# Designing a minibinder against a Lentzea DUF5753 protein

Our target is a DUF5753 domain-containing protein from Lentzea.

Target sequence: MNVVHGLLQAPDYIPYVVHASSKLSADERPTVISNRIARQMTVLDGYRTVTIYMHEQALRLPVGSPEIMAEQYHHLLRLSVRPYLTIRVVPTAFGPHAGLAGDFDLLKFKKIPPIVYVESEGANVFLEDQPSVGLYDTALMSLGRAALDEAQTRKLITDIIGEEFQHGQVAEE

Starting minibinder: MSDYLTVQIGDVELTIPESTSNESLDAIIDRYAGMAREAEREQGLDLAADKAALRDFRRALRKPQ

Every structure we discuss is computed, and so is every verdict on whether a swap helps binding, hurts it or leaves it alone; nothing is measured.

## 1. Position 14

We begin with Leu14 to Asn, which is predicted to weaken binding sharply. In the starting design, our running best, this leucine on the binder's second strand rests against the target's Leu107. With asparagine, no reliable complex emerges, probably because a polar amide is a poor partner for that greasy side chain.

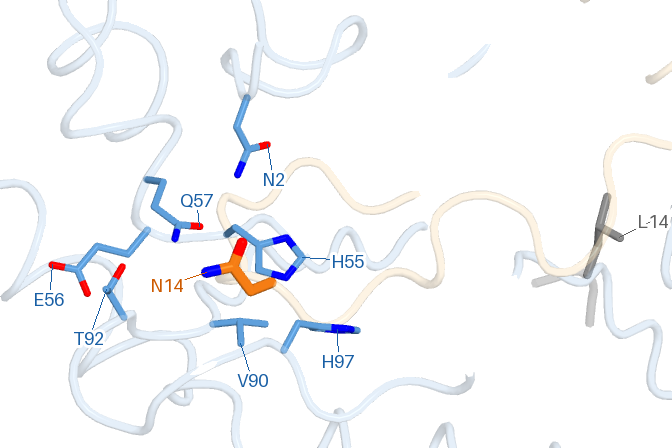
Leu14 to Asn, overlaid on the earlier pose near the target's His55, Glu56 and Gln57, with the old side chain gray, the new one orange and target residues blue. Throughout, dashed lines are the polar contacts of just the one model drawn; the text counts only contacts that most of the models share.

## 2. Positions 4 and 5

Against the target, Tyr4 to Met with Leu5 to Lys makes for a far worse predicted binder. Both sit on the binder's first strand. Tyr4 pairs with the target's Tyr53 and touches Phe104 and Leu143, while Leu5 meets the target's Leu7 and Ile52. Losing the ring or putting a charge among hydrophobic neighbours could explain why the pose becomes uncertain.

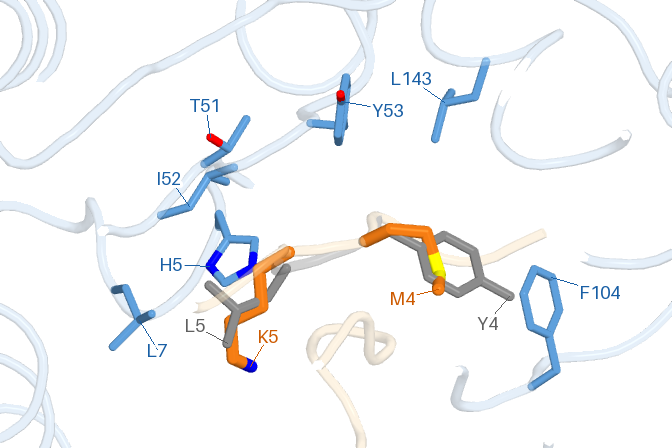
Tyr4 to Met and Leu5 to Lys, with the target's Leu7, Ile52, Tyr53 and Phe104.

## 3. Positions 4 and 32

Once we swap Tyr4 to Gly and Tyr32 to Trp, the modelled interaction is badly undermined. Glycine strips away the ring that hydrogen-bonds to the target's Phe104 backbone. Tyr32, on the binder's first helix, lies against the target's Leu107, Phe109 and Ile112, where tryptophan may be too bulky. We get no dependable structure to separate these explanations.

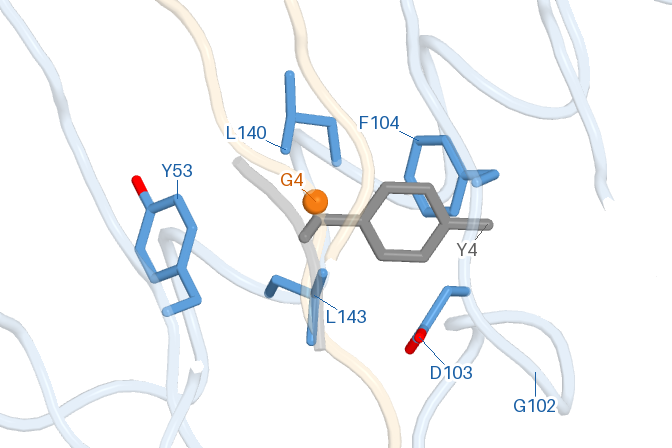
Tyr4 to Gly, with the target's Tyr53, Phe104 and Leu143.

## 4. Positions 1, 5 and 18

Together, Met1 to Gln, Leu5 to Phe and Glu18 to Ala weaken predicted binding. Gln1, at the binder's tip, leans more on the target's His55, and Phe5 adds contact with the target's His5 and Val50. But Ala18, in a loop, cannot keep glutamate's hydrogen bond to the target's Gly6 backbone, and the binder's Asp3 and Tyr4 lose hydrogen bonds too. The extra packing apparently fails to compensate.

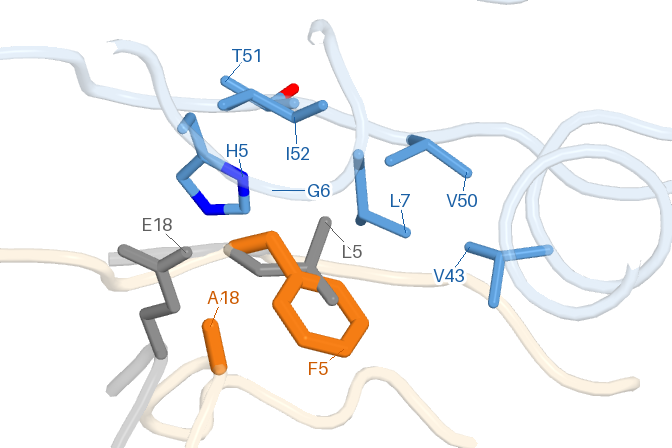
Leu5 to Phe and Glu18 to Ala, with the target's His5, Gly6, Val50 and Ile52.

## 5. Position 32

Against the target, Tyr32 to Gln alone makes for a much poorer binder in the prediction, with no settled placement. In this background, the binder's helix seems to rely on the ring to cover the target's Leu107, Phe109 and Ile112.

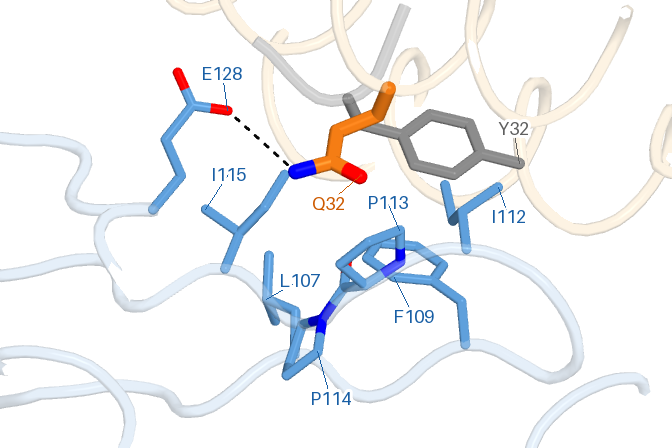
Tyr32 to Gln, with the target's Leu107, Phe109 and Ile112.

## 6. Positions 14 and 32

Once Leu14 to Lys and Tyr32 to Ala are made, the computed interaction is severely undermined. Both original side chains touch the target's Leu107, one from the strand and one from the helix. Charging one and truncating the other plausibly leaves that patch poorly covered, and the docking becomes unreliable.

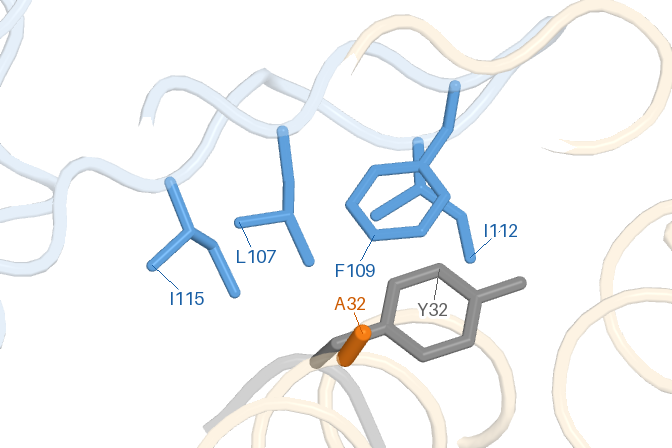
Tyr32 to Ala, with the target's Leu107, Phe109, Ile112 and Ile115.

## 7. Positions 18 and 28

Glu18 to Leu with Ile28 to Leu is expected to weaken binding greatly. Leucine cannot make the loop's hydrogen bond to the target's Gly6. Ile28, on the first helix, nestles among the target's Asp105, Leu107, Ile115 and Tyr117, where different branching might fit poorly. Without a trustworthy complex, we cannot apportion the blame.

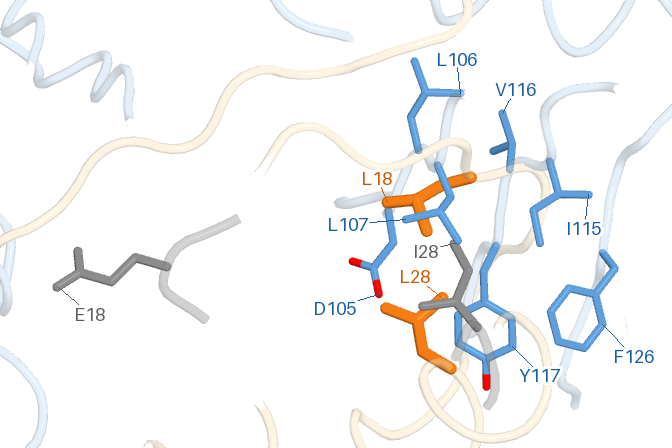
Ile28 to Leu and Glu18 to Leu, overlaid on the earlier pose, with the target's Asp105, Leu107, Ile115 and Tyr117.

## 8. Positions 4 and 61

Against the target, Tyr4 to Glu with Leu61 to Val makes for a far worse modelled binder, whose position is unresolved. Glutamate would bring a charge beside the target's Phe104 and Leu143. Valine shortens a side chain on the binder's second helix that reaches the target's Arg39. Either could be costly.

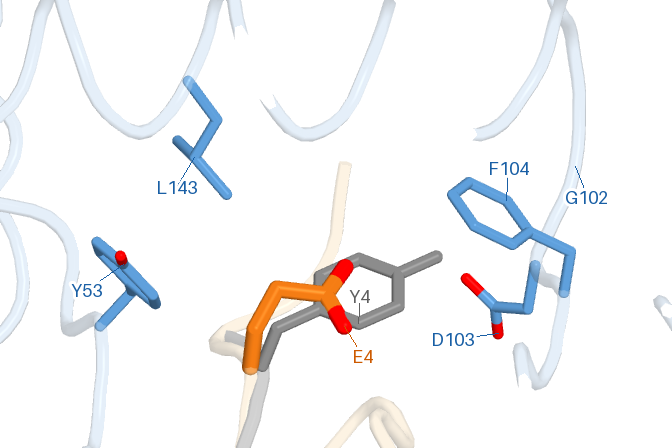
Tyr4 to Glu, with the target's Tyr53, Phe104 and Leu143.

## 9. Positions 60 and 64

Once we swap Ala60 to Arg and Pro64 to Tyr, the predicted interaction stays about as it is in the running best. Arg60, on the second helix, keeps alanine's contact with the target's Thr42 but brings positive charge near its Arg48. In the binder's tail, Tyr64 meets the target's Ala38, where proline only grazed Asn35 and Arg39. Packing and repulsion may cancel, and we keep neither swap.

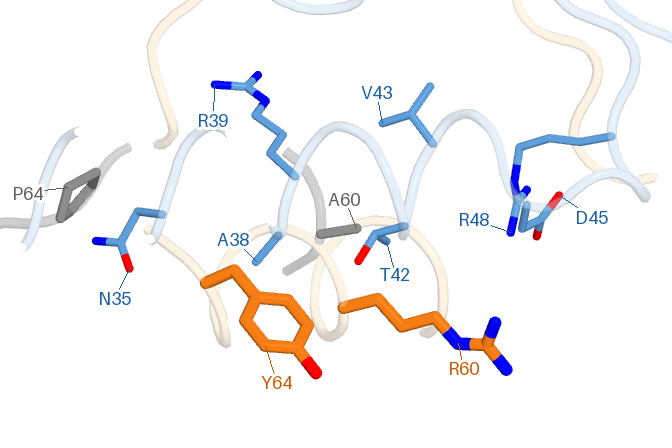
Ala60 to Arg and Pro64 to Tyr, with the target's Ala38, Thr42 and Arg48.

## 10. Positions 5 and 57

Leu5 to Lys with Phe57 to Tyr weakens predicted binding drastically, leaving no credible pose. Lysine again lands where leucine met the target's Leu7 and Ile52. Phe57, on the second helix, lies against the target's Val43 and Arg48, and an added hydroxyl may not suit that spot. We suspect the lysine, but never see it alone.

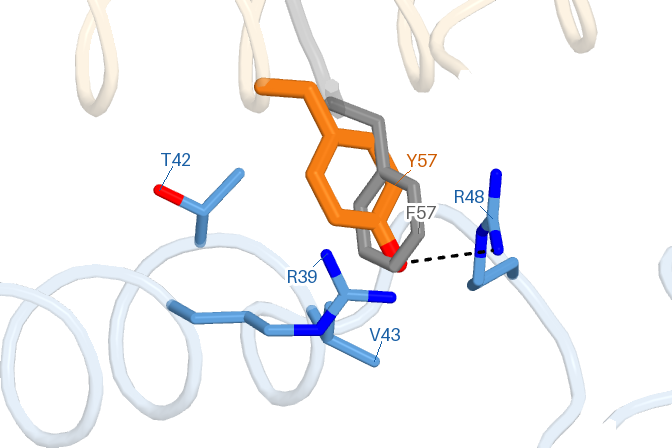
Phe57 to Tyr, with the target's Arg39, Thr42, Val43 and Arg48.

## 11. Position 57

Against the target, Phe57 to Met makes for a far better predicted binder, and it becomes the running best. Notice that methionine makes no lasting target contact, giving up the ring's hold on Val43 and Arg48. Elsewhere, the binder's Ile9 gains the target's Tyr47 and Arg48, and its Ser24 switches hydrogen-bond partner from the target's Glu119 to Asp105. Perhaps a flexible side chain lets the binder settle better, though the contacts alone don't explain so large a gain.

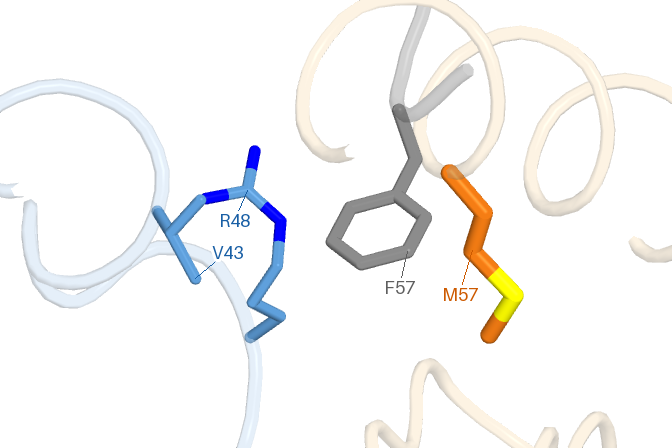
Phe57 to Met, with the target's Val43 and Arg48.

## 12. Positions 4 and 32

Once Tyr4 to His and Tyr32 to Glu are made, the modelled interaction is deeply undermined. In the running best, Tyr32 also hydrogen-bonds to the target's backbone at Phe109, Ile112 and Pro113. Glutamate, normally charged, has no hydrogen to donate there, and histidine may fall short of Tyr4's reach to the target's Phe104. No convincing complex forms.

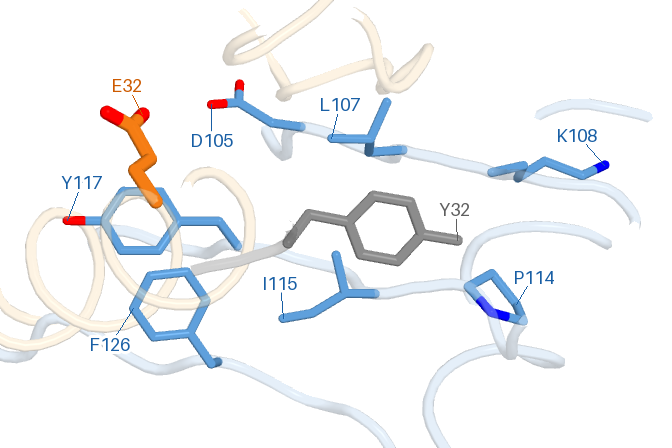
Tyr32 to Glu, overlaid on the earlier pose, with the target's Leu107, Pro114 and Ile115.

## 13. Positions 15 and 35

Thr15 to Ser with Met35 to Arg improves predicted binding, and we carry both forward. On the second strand, serine keeps the backbone pairing with the target's Leu106 but loses contact with its Leu140, which the binder's Tyr4 picks up. On the first helix, methionine only brushed the target, whereas arginine forms a salt bridge with its Glu128. That bridge is a tempting explanation, but the swaps arrive together.

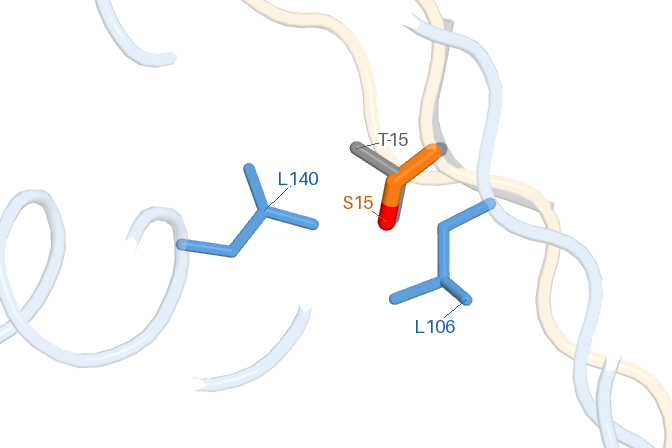
Thr15 to Ser, with the target's Leu106 and Leu140.

## 14. Positions 28, 31 and 32

Against the target, Ile28 to Thr, Arg31 to Tyr and Tyr32 to Gln make for a better computed binder, our new running best. All lie on the first helix. Thr28 trades some packing for a hydrogen bond to the target's Asp105. Tyr31 keeps contact with the target's Ile115 and Phe126, replacing a salt bridge to Glu128 with a hydrogen bond. Gln32 still covers the target's Leu107, Phe109 and Ile112, and bonds to its Pro113 backbone.

Remember that this glutamine fared badly alone in candidate 5. Its new neighbours, or the swaps kept since, apparently change what position 32 can accept.

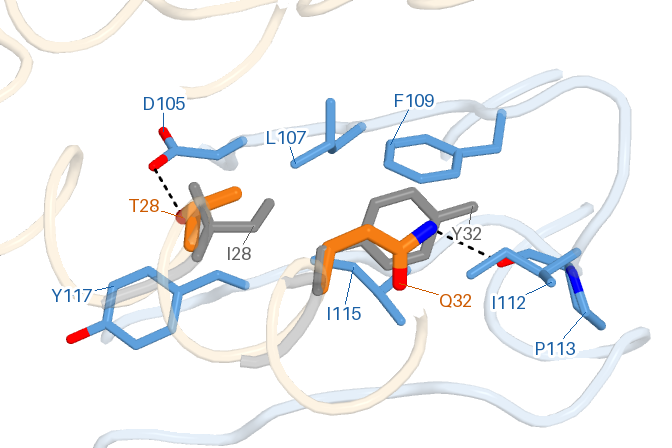
Tyr32 to Gln and Ile28 to Thr, with the target's Asp105, Leu107, Phe109 and Pro113.

## 15. Positions 6, 9 and 16

Once we swap Thr6 to Val, Ile9 to Leu and Ile16 to Arg, the predicted interaction is heavily undermined. Along the binder's strands, Thr6 pairs with the target's Thr51, Ile9 touches its Tyr47 and Arg48, and Ile16 its Asp105. Arginine might seem suited to an aspartate, yet no stable placement is found, and the old contacts don't identify the cause.

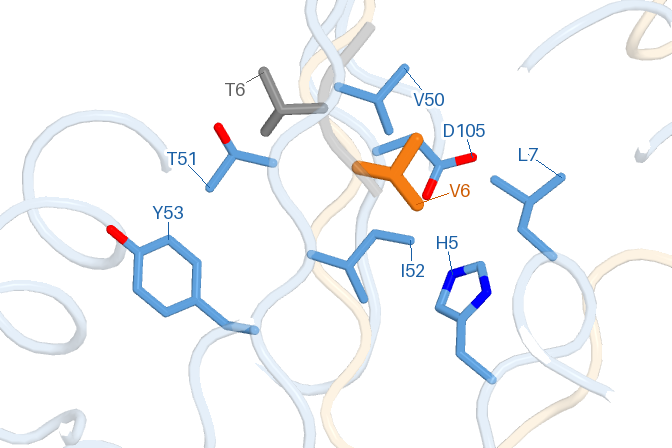
Thr6 to Val, with the target's Val50, Thr51 and Ile52.

## 16. Positions 32 and 61

Gln32 to Pro with Leu61 to Gln is predicted to weaken binding severely, leaving the pose in doubt. Proline tends to break helices and cannot supply glutamine's hydrogen bond to the target's Pro113. Gln61 puts a polar group where leucine now touches the target's Val43. Both are plausible culprits.

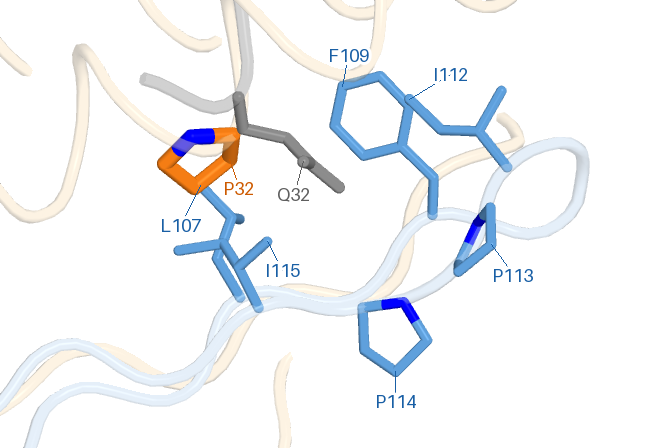
Gln32 to Pro, overlaid on the earlier pose, with the target's Leu107, Phe109 and Pro113.

## 17. Positions 18 and 62

Against the target, Glu18 to Gly with Arg62 to Ile makes for a much worse predicted binder. Glycine gives up the loop's contacts with the target's His5 and Gly6. In the tail, arginine only skimmed the target's Arg39, and isoleucine finds no regular partner. The binder's Met1 also loses the target's Phe104, Ala139 and Leu140, suggesting a wider disturbance.

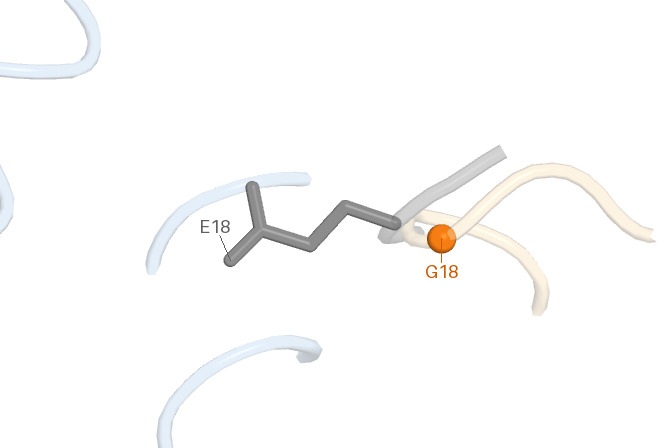
Glu18 to Gly, with the old binder overlaid on the new pose and no target residue near enough to draw.

## 18. Positions 29 and 63

Once Ile29 to Val and Lys63 to Phe are made, the computed interaction is greatly undermined. Val29, on the first helix, loses a faint contact with the target's Leu107, and Phe63, in the tail, keeps little of lysine's contact with its Arg39. The binder shifts, losing contacts with the target's Tyr47 and Tyr117. Ile29 may support the binder's own fold, since these small local losses hardly explain the drop.

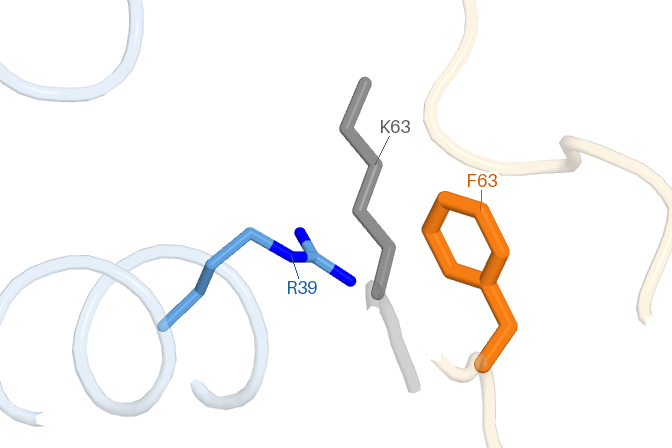
Lys63 to Phe, with the target's Arg39.

## 19. Positions 7 and 8

Val7 to Thr with Gln8 to Asn weakens modelled binding sharply. On the first strand, Val7 touches the target's Arg48 and Gln8 pairs with its Thr49 backbone; neither replacement holds its contact. Added polarity, or asparagine's lower preference for strands, may loosen the pairing.

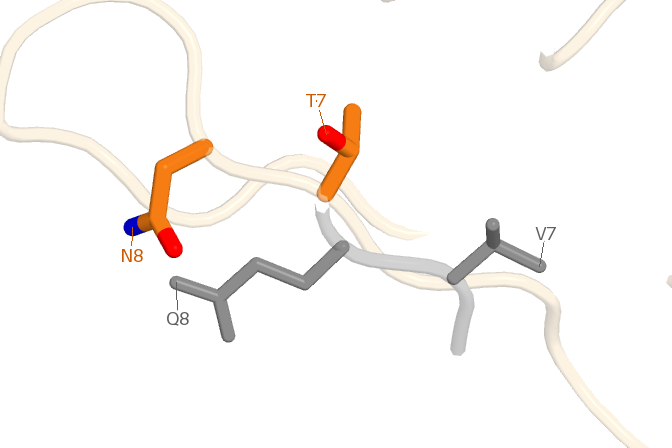
Val7 to Thr and Gln8 to Asn, with the old binder overlaid on the new pose and no target residue near enough to draw.

## What this target wants

The overall best is candidate 14, with a confidently modelled interface and far better predicted binding than the start. It carries Thr15 to Ser, Ile28 to Thr, Arg31 to Tyr, Tyr32 to Gln, Met35 to Arg and Phe57 to Met.

Final sequence: MSDYLTVQIGDVELSIPESTSNESLDATIDYQAGRAREAEREQGLDLAADKAALRDMRRALRKPQ

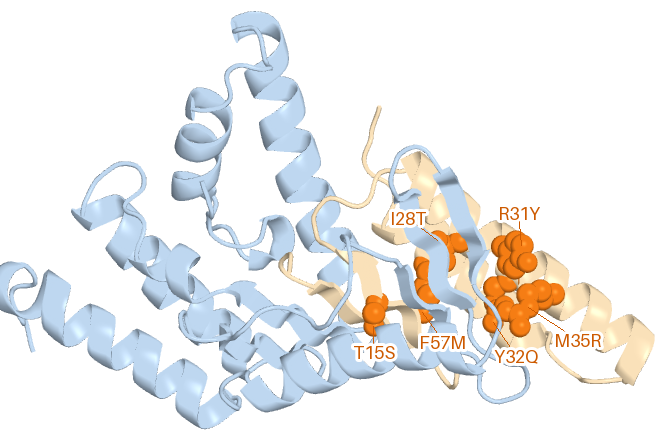
The final complex, with the target pale blue, the binder pale orange and side chains that differ from the start as orange spheres.

The predictions favor a binder whose strands pair with the target's backbone along Thr49 to Tyr53 and Leu106 to Lys108. On those strands, they favor tyrosine at 4, against the target's Phe104 and Leu143, and leucines at 5 and 14, against its Ile52 and Leu107. The binder's Glu18 also appears worth keeping for its bond to the target's Gly6. Of these, only position 14 is tested alone.

On the binder's first helix, the predictions favor a combination of packing and polar contacts: Thr28 toward the target's Asp105, Tyr31 and Arg35 toward its Glu128, and Gln32 toward its Pro113 backbone. On the second helix, they favor flexible methionine over phenylalanine at 57.

What they disfavor, mostly on the evidence of combined swaps, is charge or polarity at the strands' hydrophobic positions, proline in the first helix, and giving up the ring at 32 while the rest of the binder stays unchanged.